Antibody Fv variants against a bacterial DUF6697 domain-containing protein

Target sequence: MFSVGHVYTRDEIGNQVGGSKQTYLPTCGGMVVAACLTKDLNPLAPRVILCGTPPMVARAGDILARQTEAIPVFVKLDVNRWEYHGHFRPKASYTSGLEFERLVDGSGRARSDVTRAVVLEPITAA

Starting Fv: VH: QVQLVQSGAEVKKPGASVKVSCKASGYTFTGYYMHWVRQAPGQGLEWMGYIRIGSGSTKYNEKFKGKATMTSDTSASTAYMELSSLRSDDTAVYYCARGPRSIGFYFAYWGQGTTVTVSS VL: DIVMTQSPSTLSASVGDRVTITCKASQSVYGVYAWYQQKPGKAPKLLISDETGLASGVPSRFSGSGSGTEFTLTISSLQPDDFATYFCQQALFYPTTFGQGTKLEIK

In silico complex, binder last:
């Protein structure tokens, strides 16, 4: 159980939700189970996730875009200090077009480095 | 509990520089972003940029690149903003601000403001 | 940069009135917004955000709503303390931007 604004380690996150303790979108049981975002790669965190190009990373983004299950979102403060921002669910996802370009441009990341932008909305956590 | 206390008003001549301080208390300073917002007389609010405390990483509104330099001293729990090559249109109140969380653009905590007046 | 346009620029009203201030963004900001109150000589005060709703210590007569491009601040029954300038903000995209302000004056 996570409390908003509290700081956790990757081990603490992974021990609770499962999946990889290394990737930004760990998966478990065919679902994305958390988002662990850095400001450098996700300047619009926690409201937008930009998914990268490596095949396993792109697959995790595709899974997130299609799931209805909310996930806990964490943003890195510094080395192994991850601030919990609440539970969020996918609201919209773009791989091309005007909305995609606006989200990528607004982040400052290169268009060629991003395969998907996922817009999240907060929910009341159980 | 979170408090941001800024340095006092400054009167400067064109071409000079000014360095505004923002001392933070009531929270763990490292890892949070400190933002700077300006308000020219009778006008609205303009976001100038932020500094990530600890790493020293900055992001500037393009309008203020080359004008503003943001730094911090983590041992003093103090953020700084230096304005260079002052002109009369730099006359404004300058605020430091922080959100309710470590990141984001929601400014729940503000310094009291520092008036910088540039006149010949 | 995303332009936030407030209306009206000035609003004259009496204690007890219901007032609504609107703000329009030049593009969708996905409901990520805030409203601030500012009194002369003071720093802005956060009133409402999509993140938390009403900020701590803000009276329940204040309410906000928003969509992708349109946002409102409503004061259901004006009190003397509410005469101030109000600013909207889009809080998603770099650079974050504010509306030009709405001055709420006593009639």
């Amino acid at each position: 159980m996570f409390s908003v604004g509290h700081v956790y380690t990757r081990d603490e996150i992974g021990n609770q939700v499962g999946g990889s303790k290394q990737t930004y979108l760990p998966t478990c049981g065919g679902m994305v189970v958390a988002a662990c975002l850095t400001k450098d790669l996700n300047p619009l965190a926690p409201r937008v996730i930009l998914c990268g190009t490596p095949p396993m990373v792109a697959r995790a983004g595709d899974i997130l875009a299609r799931q209805t299950e909310a996930i806990p979102v964490f943003v890195k403060l510094d080395v192994n200090r991850w601030e919990y921002h609440g539970h969020f669910r996918p609201k919209a996802s773009y791989t091309s077009g005007l909305e995609f370009e606006r989200l990528v441009d607004g982040s400052g990341r290169a268009r060629s480095d991003v395969t998907r932008a996922v817009v999240l909305e907060p929910i009341t956590a159980a | 509990q979170v408090q941001l206390v800024q340095s006092g008003a400054e009167v400067k001549k064109p071409g000079a520089s000014v360095k505004v301080s923002c001392k933070a208390s009531g929270y763990t300073f490292t890892g949070y972003y400190m933002h700077w917002v300006r308000q020219a007389p009778g006008q609205g609010l303009e976001w100038m940029g932020y500094i990530r405390i600890g790493s020293g990483s900055t992001k500037y509104n393009e309008k203020f690149k080359g004008k503003a330099t943001m730094t911090s001293d983590t041992s003093a729990s103090t953020a700084y903003m230096e304005l260079s090559s002052l002109r009369s249109d730099d006359t404004a109140v300058y605020y430091c601000a922080r959100g309710p969380r470590s990141i984001g653009f929601y400014f729940a905590y503000w310094g009291q403001g520092t008036t910088v007046t540039v006149s010949s | 940069d995303i332009v936030m346009t407030q209306s009206p620029s000035t609003l004259s009203a009496s204690v007890g009135d219901r007032v609504t201030i609107t703000c329009k963004a030049s593009q969708s900001v996905y409901g990520v917004y805030a409203w601030y109150q500012q009194k002369p000589g003071k720093a802005p005060k956060l009133l409402i955000s999509d993140e938390t709703g009403l900020a701590s210590g803000v009276p329940s007569r204040f309410s906000g709503s928003g969509s992708g491009t349109e946002f409102t601040l409503t004061i259901s029954s004006l009190q003397p303390d509410d005469f101030a300038t109000y600013f909207c903000q889009q809080a998603l995209f770099y650079p974050t931007t504010f509306g030009q302000g709405t001055k709420l004056e006593i009639k």

The site on the DUF6697 protein took in loop residues K39 and N42 to R47, strand residues including V75, L77, D78, R81, E83, H85 and V119, and a helical stretch from E99 to G106. Binder residues carry H: or L: for the heavy or light chain, and target residues have no prefix. Numbering is sequential along each chain, with no antibody scheme applied. All structures and shifts in binding came from a computational model judging predicted interfaces, and none was measured.

Our model suggested that H:G31A with L:Y94R hindered recognition of the target. In the starting design, the first baseline, H:G31 in CDR-H1 only grazed L77, and L:Y94 in CDR-L3 only grazed G106. The mutant could not be placed reliably on the target. Such faint contacts did not explain the loss, and neither change could be singled out. Both were dropped.

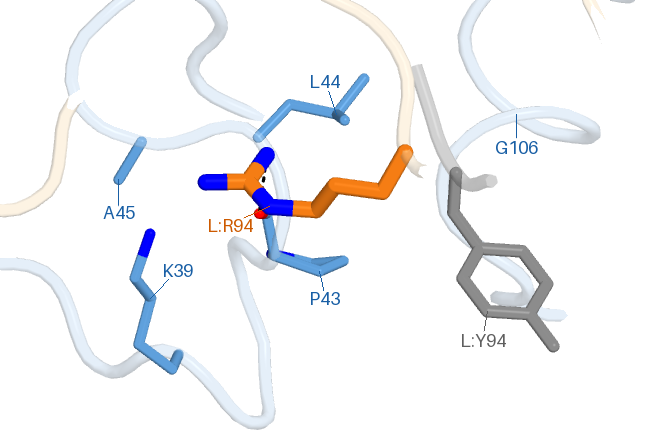
L:Y94R near K39, P43, L44, A45 and G106, with the old side chain in gray, the new one in orange and target residues in blue. Here and below, any dashes link polar atoms that lie close in one sampled model; the text counts only contacts that most of the models share.

The mutant carrying H:S102Q and L:Y30R was predicted to bind the target far worse. H:S102 in CDR-H3 had rested against L77 and hydrogen-bonded to E83 through both backbone and side chain. L:Y30 in CDR-L1 had lain against V119, with a hydrogen bond to E99 and a backbone hydrogen bond to R47. No dependable pose emerged, and disturbing either set of contacts could have been responsible. The baseline stayed.

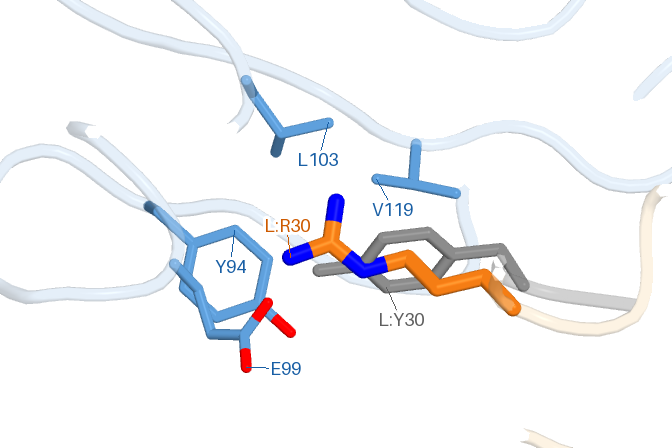
L:Y30R laid onto the baseline pose, near Y94, E99, L103 and V119.

According to the structural model, L:Y94Q decreased binding to the target. The tyrosine's light touch on G106 gave way to an uncertain pose. Both mutants that removed this ring had fared worse, so it may have supported the shape of CDR-L3, although its target contact offered little explanation. The tyrosine was kept.

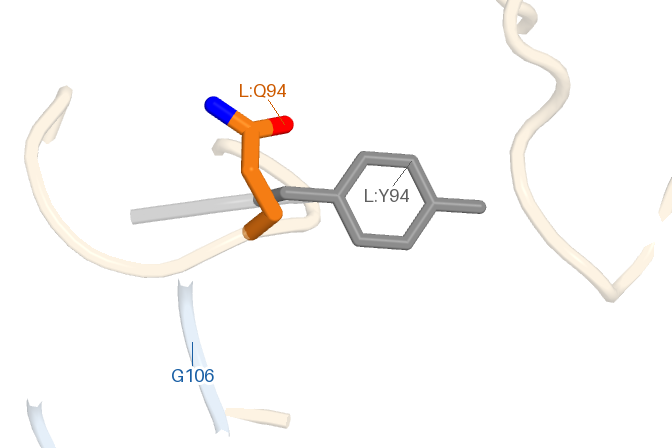
L:Y94Q laid onto the baseline pose, beside G106.

H:R101G, applied to this binder, yielded predicted binding about equal to the baseline's. The arginine in CDR-H3 had leaned on H85, whereas the glycine just brushed E83. Since losing the whole side chain made so little difference, the arginine probably brought little net benefit. The change was not carried forward.

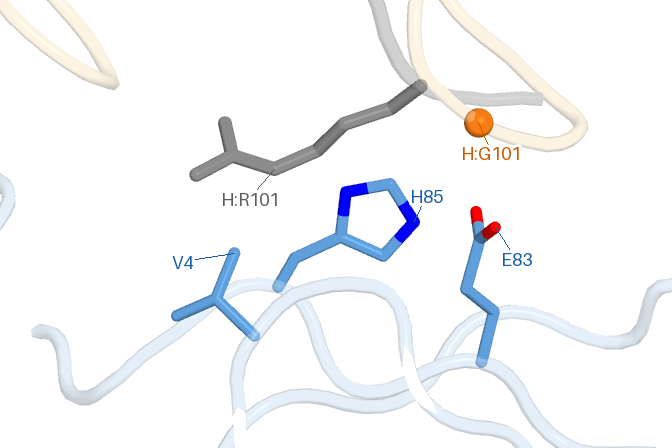
H:R101G with V4, E83 and H85.

In the H:I103K mutant, predicted recognition of the target was about the same. The isoleucine in CDR-H3 had nestled against A45, V75 and H85, but the lysine found no lasting partner and the pose shifted. H:K59 now met D105, L:Y30 met K91, and L:Q27 hydrogen-bonded to E99. In exchange, H:Y33 left K39, H:R101 left H85, and H:R52 lost its hydrogen bond to the L77 backbone. Gains and losses apparently cancelled, and the baseline kept its isoleucine.

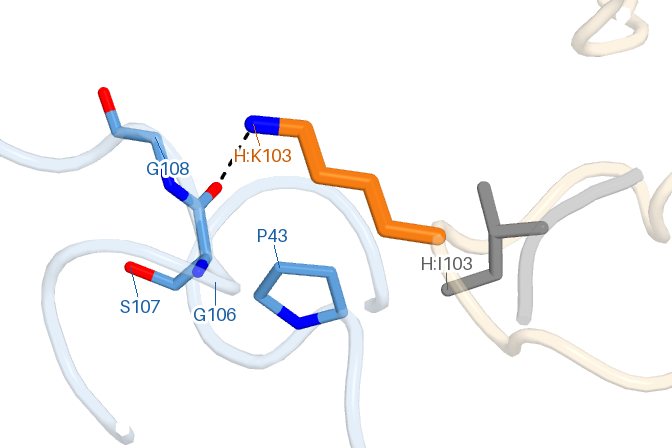
H:I103K with the old binder laid onto the new pose, near P43, G106, S107 and G108.

Our model suggested that H:K59I severely hindered recognition of the target. The lysine in CDR-H2 had made only glancing contact with S107, too little to explain so large a loss, and the mutant had no reliable pose. A branched, nonpolar side chain may have been a poor match for the polar end of the target helix. The change was discarded.

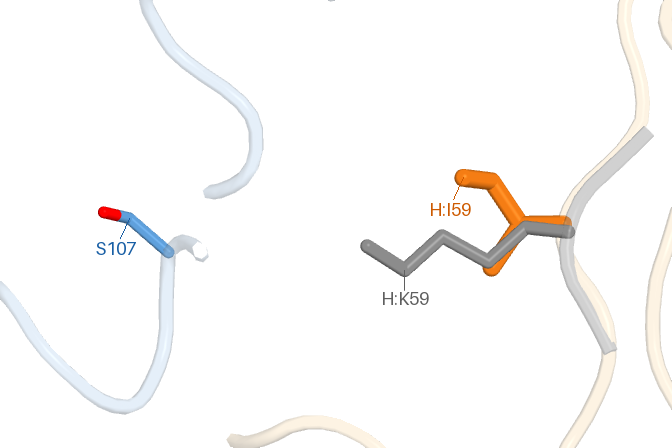
H:K59I laid onto the baseline pose, beside S107.

The single mutant L:Y30R was predicted to bind the target far worse. Where the tyrosine had engaged R47, E99 and V119, the arginine mutant could not be placed with confidence. A positive charge probably sat badly against nonpolar V119 and close to R47. This change was enough to account for the earlier double mutant's result, leaving the effect of H:S102Q unknown. The baseline was unchanged.

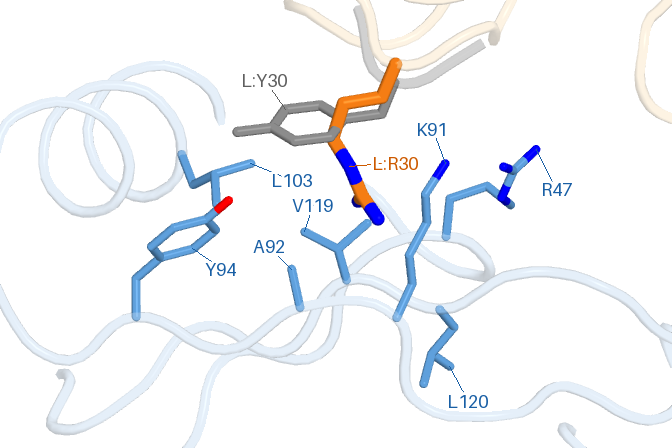
L:Y30R laid onto the baseline pose, among R47, K91, A92, Y94, L103, V119 and L120.

According to the structural model, L:Y30L increased binding to the target. Leucine gave up the hydrogen bond to E99 but kept the backbone bond to R47 and the contact with V119. Elsewhere, H:S102 and the backbone of H:G31 gained hydrogen bonds to K39, and H:I103 reached P43, while H:R52 lost the L77 backbone and L:Q27 lost R102. Taken with the arginine result, this suggested that nonpolar packing mattered more here than a polar link to E99. This mutant became the baseline.

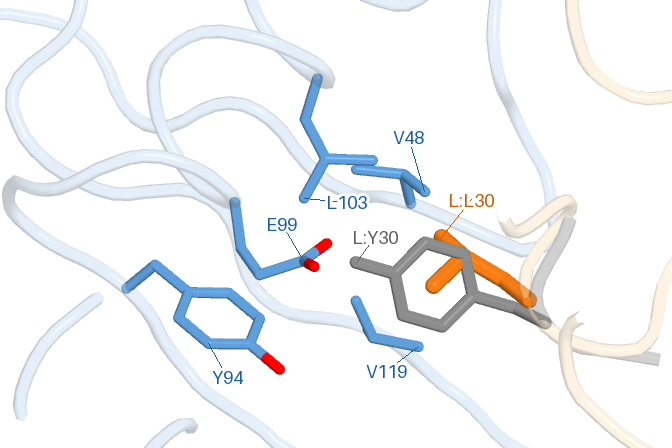
L:Y30L with V48, Y94, E99, L103 and V119.

H:G54K, applied to this baseline, yielded a much looser predicted binder. The glycine in CDR-H2 had had no consistent target contact. The lysine formed a salt bridge with D78, and L:L92 came against L103, so the contacts did not explain the loss. An attractive charge pair was evidently no guarantee of a better prediction, and the mutant was set aside.

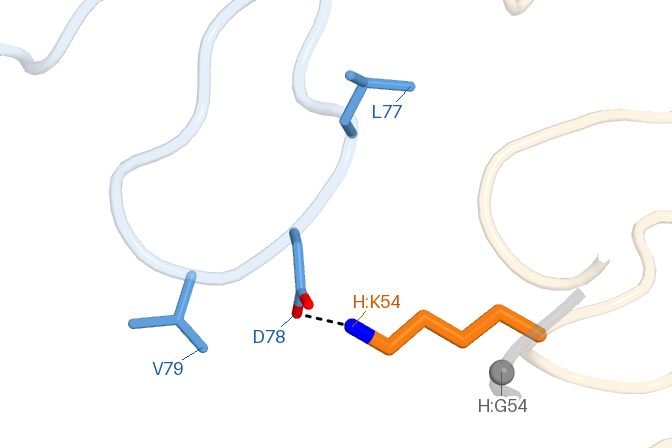
H:G54K with L77, D78 and V79.

In the H:F105R mutant, predicted recognition of the target was far poorer. The phenylalanine in CDR-H3 had held no steady contact with the target, yet the pose became uncertain without it. The ring may have braced the loop, or a charge may have been unwelcome near nonpolar P43 and L44. The phenylalanine stayed.

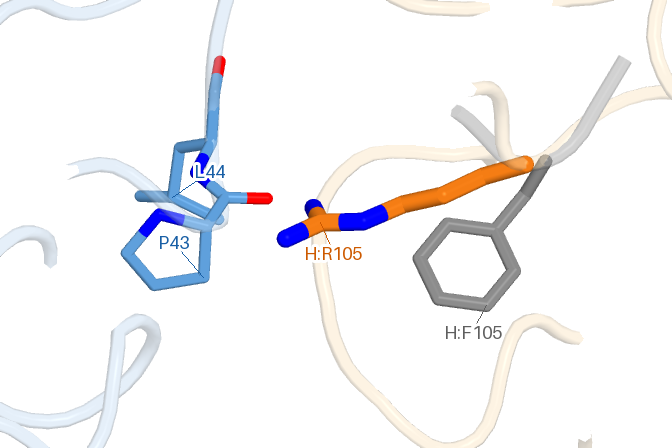
H:F105R laid onto the baseline pose, near P43 and L44.

Our model suggested that H:Y32L greatly hindered recognition of the target. This CDR-H1 tyrosine had pressed against L77 and hydrogen-bonded to E83, and the mutant gave no trustworthy pose. Leucine is shorter and lacks the hydroxyl, so it probably could not serve the nonpolar and acidic partners together. The substitution favored at L:Y30 did not transfer to this setting, and it was dropped.

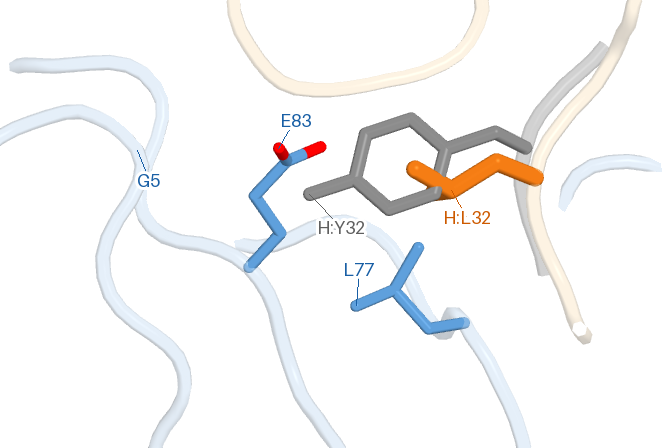
H:Y32L laid onto the baseline pose, near G5, L77 and E83.

The H:G31D mutant was predicted to bind the target better. Aspartate retained the glycine's backbone hydrogen bond to K39, settled against L77 and formed a salt bridge with R81, although H:S102 lost its bond to K39. The gain plausibly came from placing an acid beside the target's arginine while preserving the backbone contact. The change joined L:Y30L in the baseline.

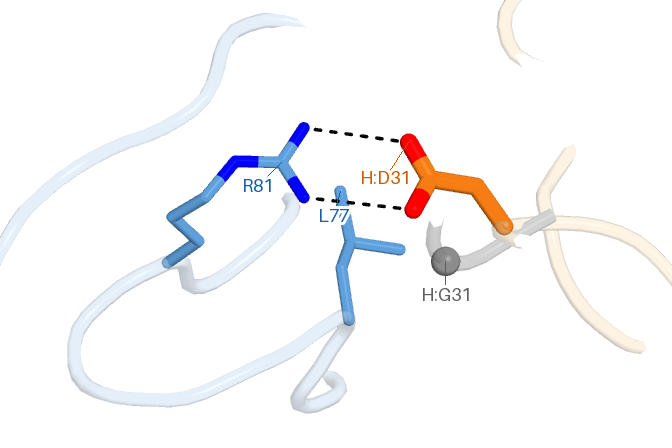
H:G31D with L77 and R81.

According to the structural model, H:G54K together with H:R101L increased binding to the target. H:K54 again paired with D78, where glycine had had no steady partner. H:L101 kept the arginine's contact with H85 and extended it to V4 and E83, and H:S102 regained its hydrogen bond to K39. Leucine's broader packing was a plausible contributor, given how H:G54K had fared alone. However, H:R101L was not tried separately, and H:D31 was now present, so the credit could not be assigned. Both changes entered the baseline.

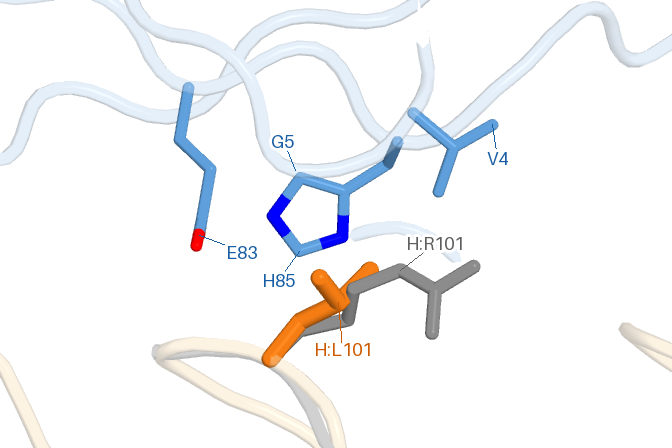
H:R101L with V4, G5, E83 and H85.

H:R52Y, applied to this baseline, yielded a tighter predicted binder. The arginine in CDR-H2 had lain against K39 and formed a salt bridge with D40, and the tyrosine kept only the K39 contact. Elsewhere, H:Y33 gained a hydrogen bond to the P43 backbone and L:E51 a salt bridge with R47. A neutral ring can lie along a lysine without charge repulsion, which, with the new contacts, may have outweighed losing D40. The change was kept.

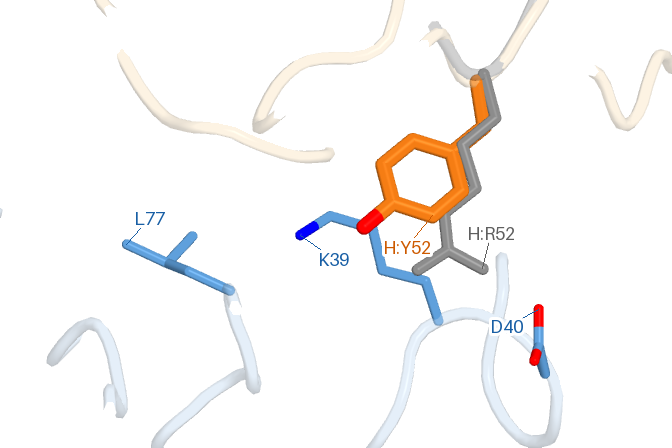
H:R52Y with K39, D40 and L77.

The best design overall carried H:G31D, H:R52Y, H:G54K, H:R101L and L:Y30L, and was predicted to bind far better than the start.

Final Fv: VH: QVQLVQSGAEVKKPGASVKVSCKASGYTFTDYYMHWVRQAPGQGLEWMGYIYIKSGSTKYNEKFKGKATMTSDTSASTAYMELSSLRSDDTAVYYCARGPLSIGFYFAYWGQGTTVTVSS VL: DIVMTQSPSTLSASVGDRVTITCKASQSVLGVYAWYQQKPGKAPKLLISDETGLASGVPSRFSGSGSGTEFTLTISSLQPDDFATYFCQQALFYPTTFGQGTKLEIK

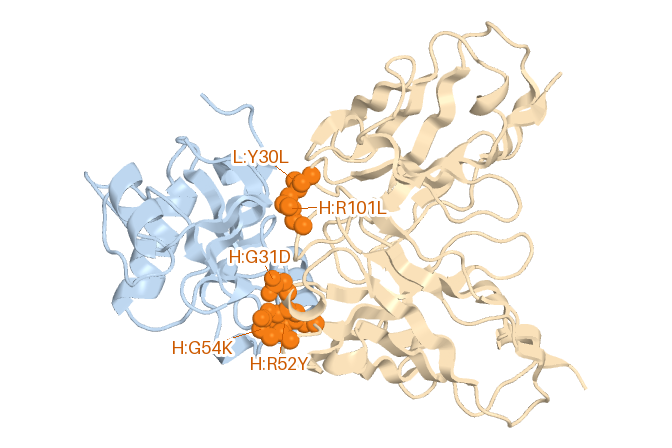
The whole final complex, with the target in pale blue, the binder in pale orange and the side chains that differ from the start as orange spheres.

On the target's strands, the predictions favored a heavy chain that combined matched charges with close packing: acidic H:D31 against R81 and L77, a tyrosine at H:32 near L77 and E83, and small, polar H:S102 bonded to E83 and K39. Nonpolar H:L101 over V4 and H85 and basic H:K54 beside D78 were supported only as a pair. Around K39, the preferred design used neutral aromatics, H:Y33 and H:Y52. H:I103 and H:F105 covered the nonpolar stretch from P43 to A45, though lysine at H:103 was tolerated with a shifted pose.

In the light chain, the predictions favored leucine at L:30, which ended up against K91 and V119. Acidic L:D50 and L:E51 paired with R47, and L:F93 lay on R102 and L103, but these positions were not varied. At the end of the helix, aromatic L:Y94 and basic H:K59 both met G106 and appeared worth keeping.

The predictions argued against arginine at L:30 or H:105, leucine at H:32, isoleucine at H:59, glutamine at L:94, and H:G54K without its accompanying changes. Several of those positions had seemed scarcely involved when they were changed, so sparse contact with this target was a poor reason to treat a residue as replaceable.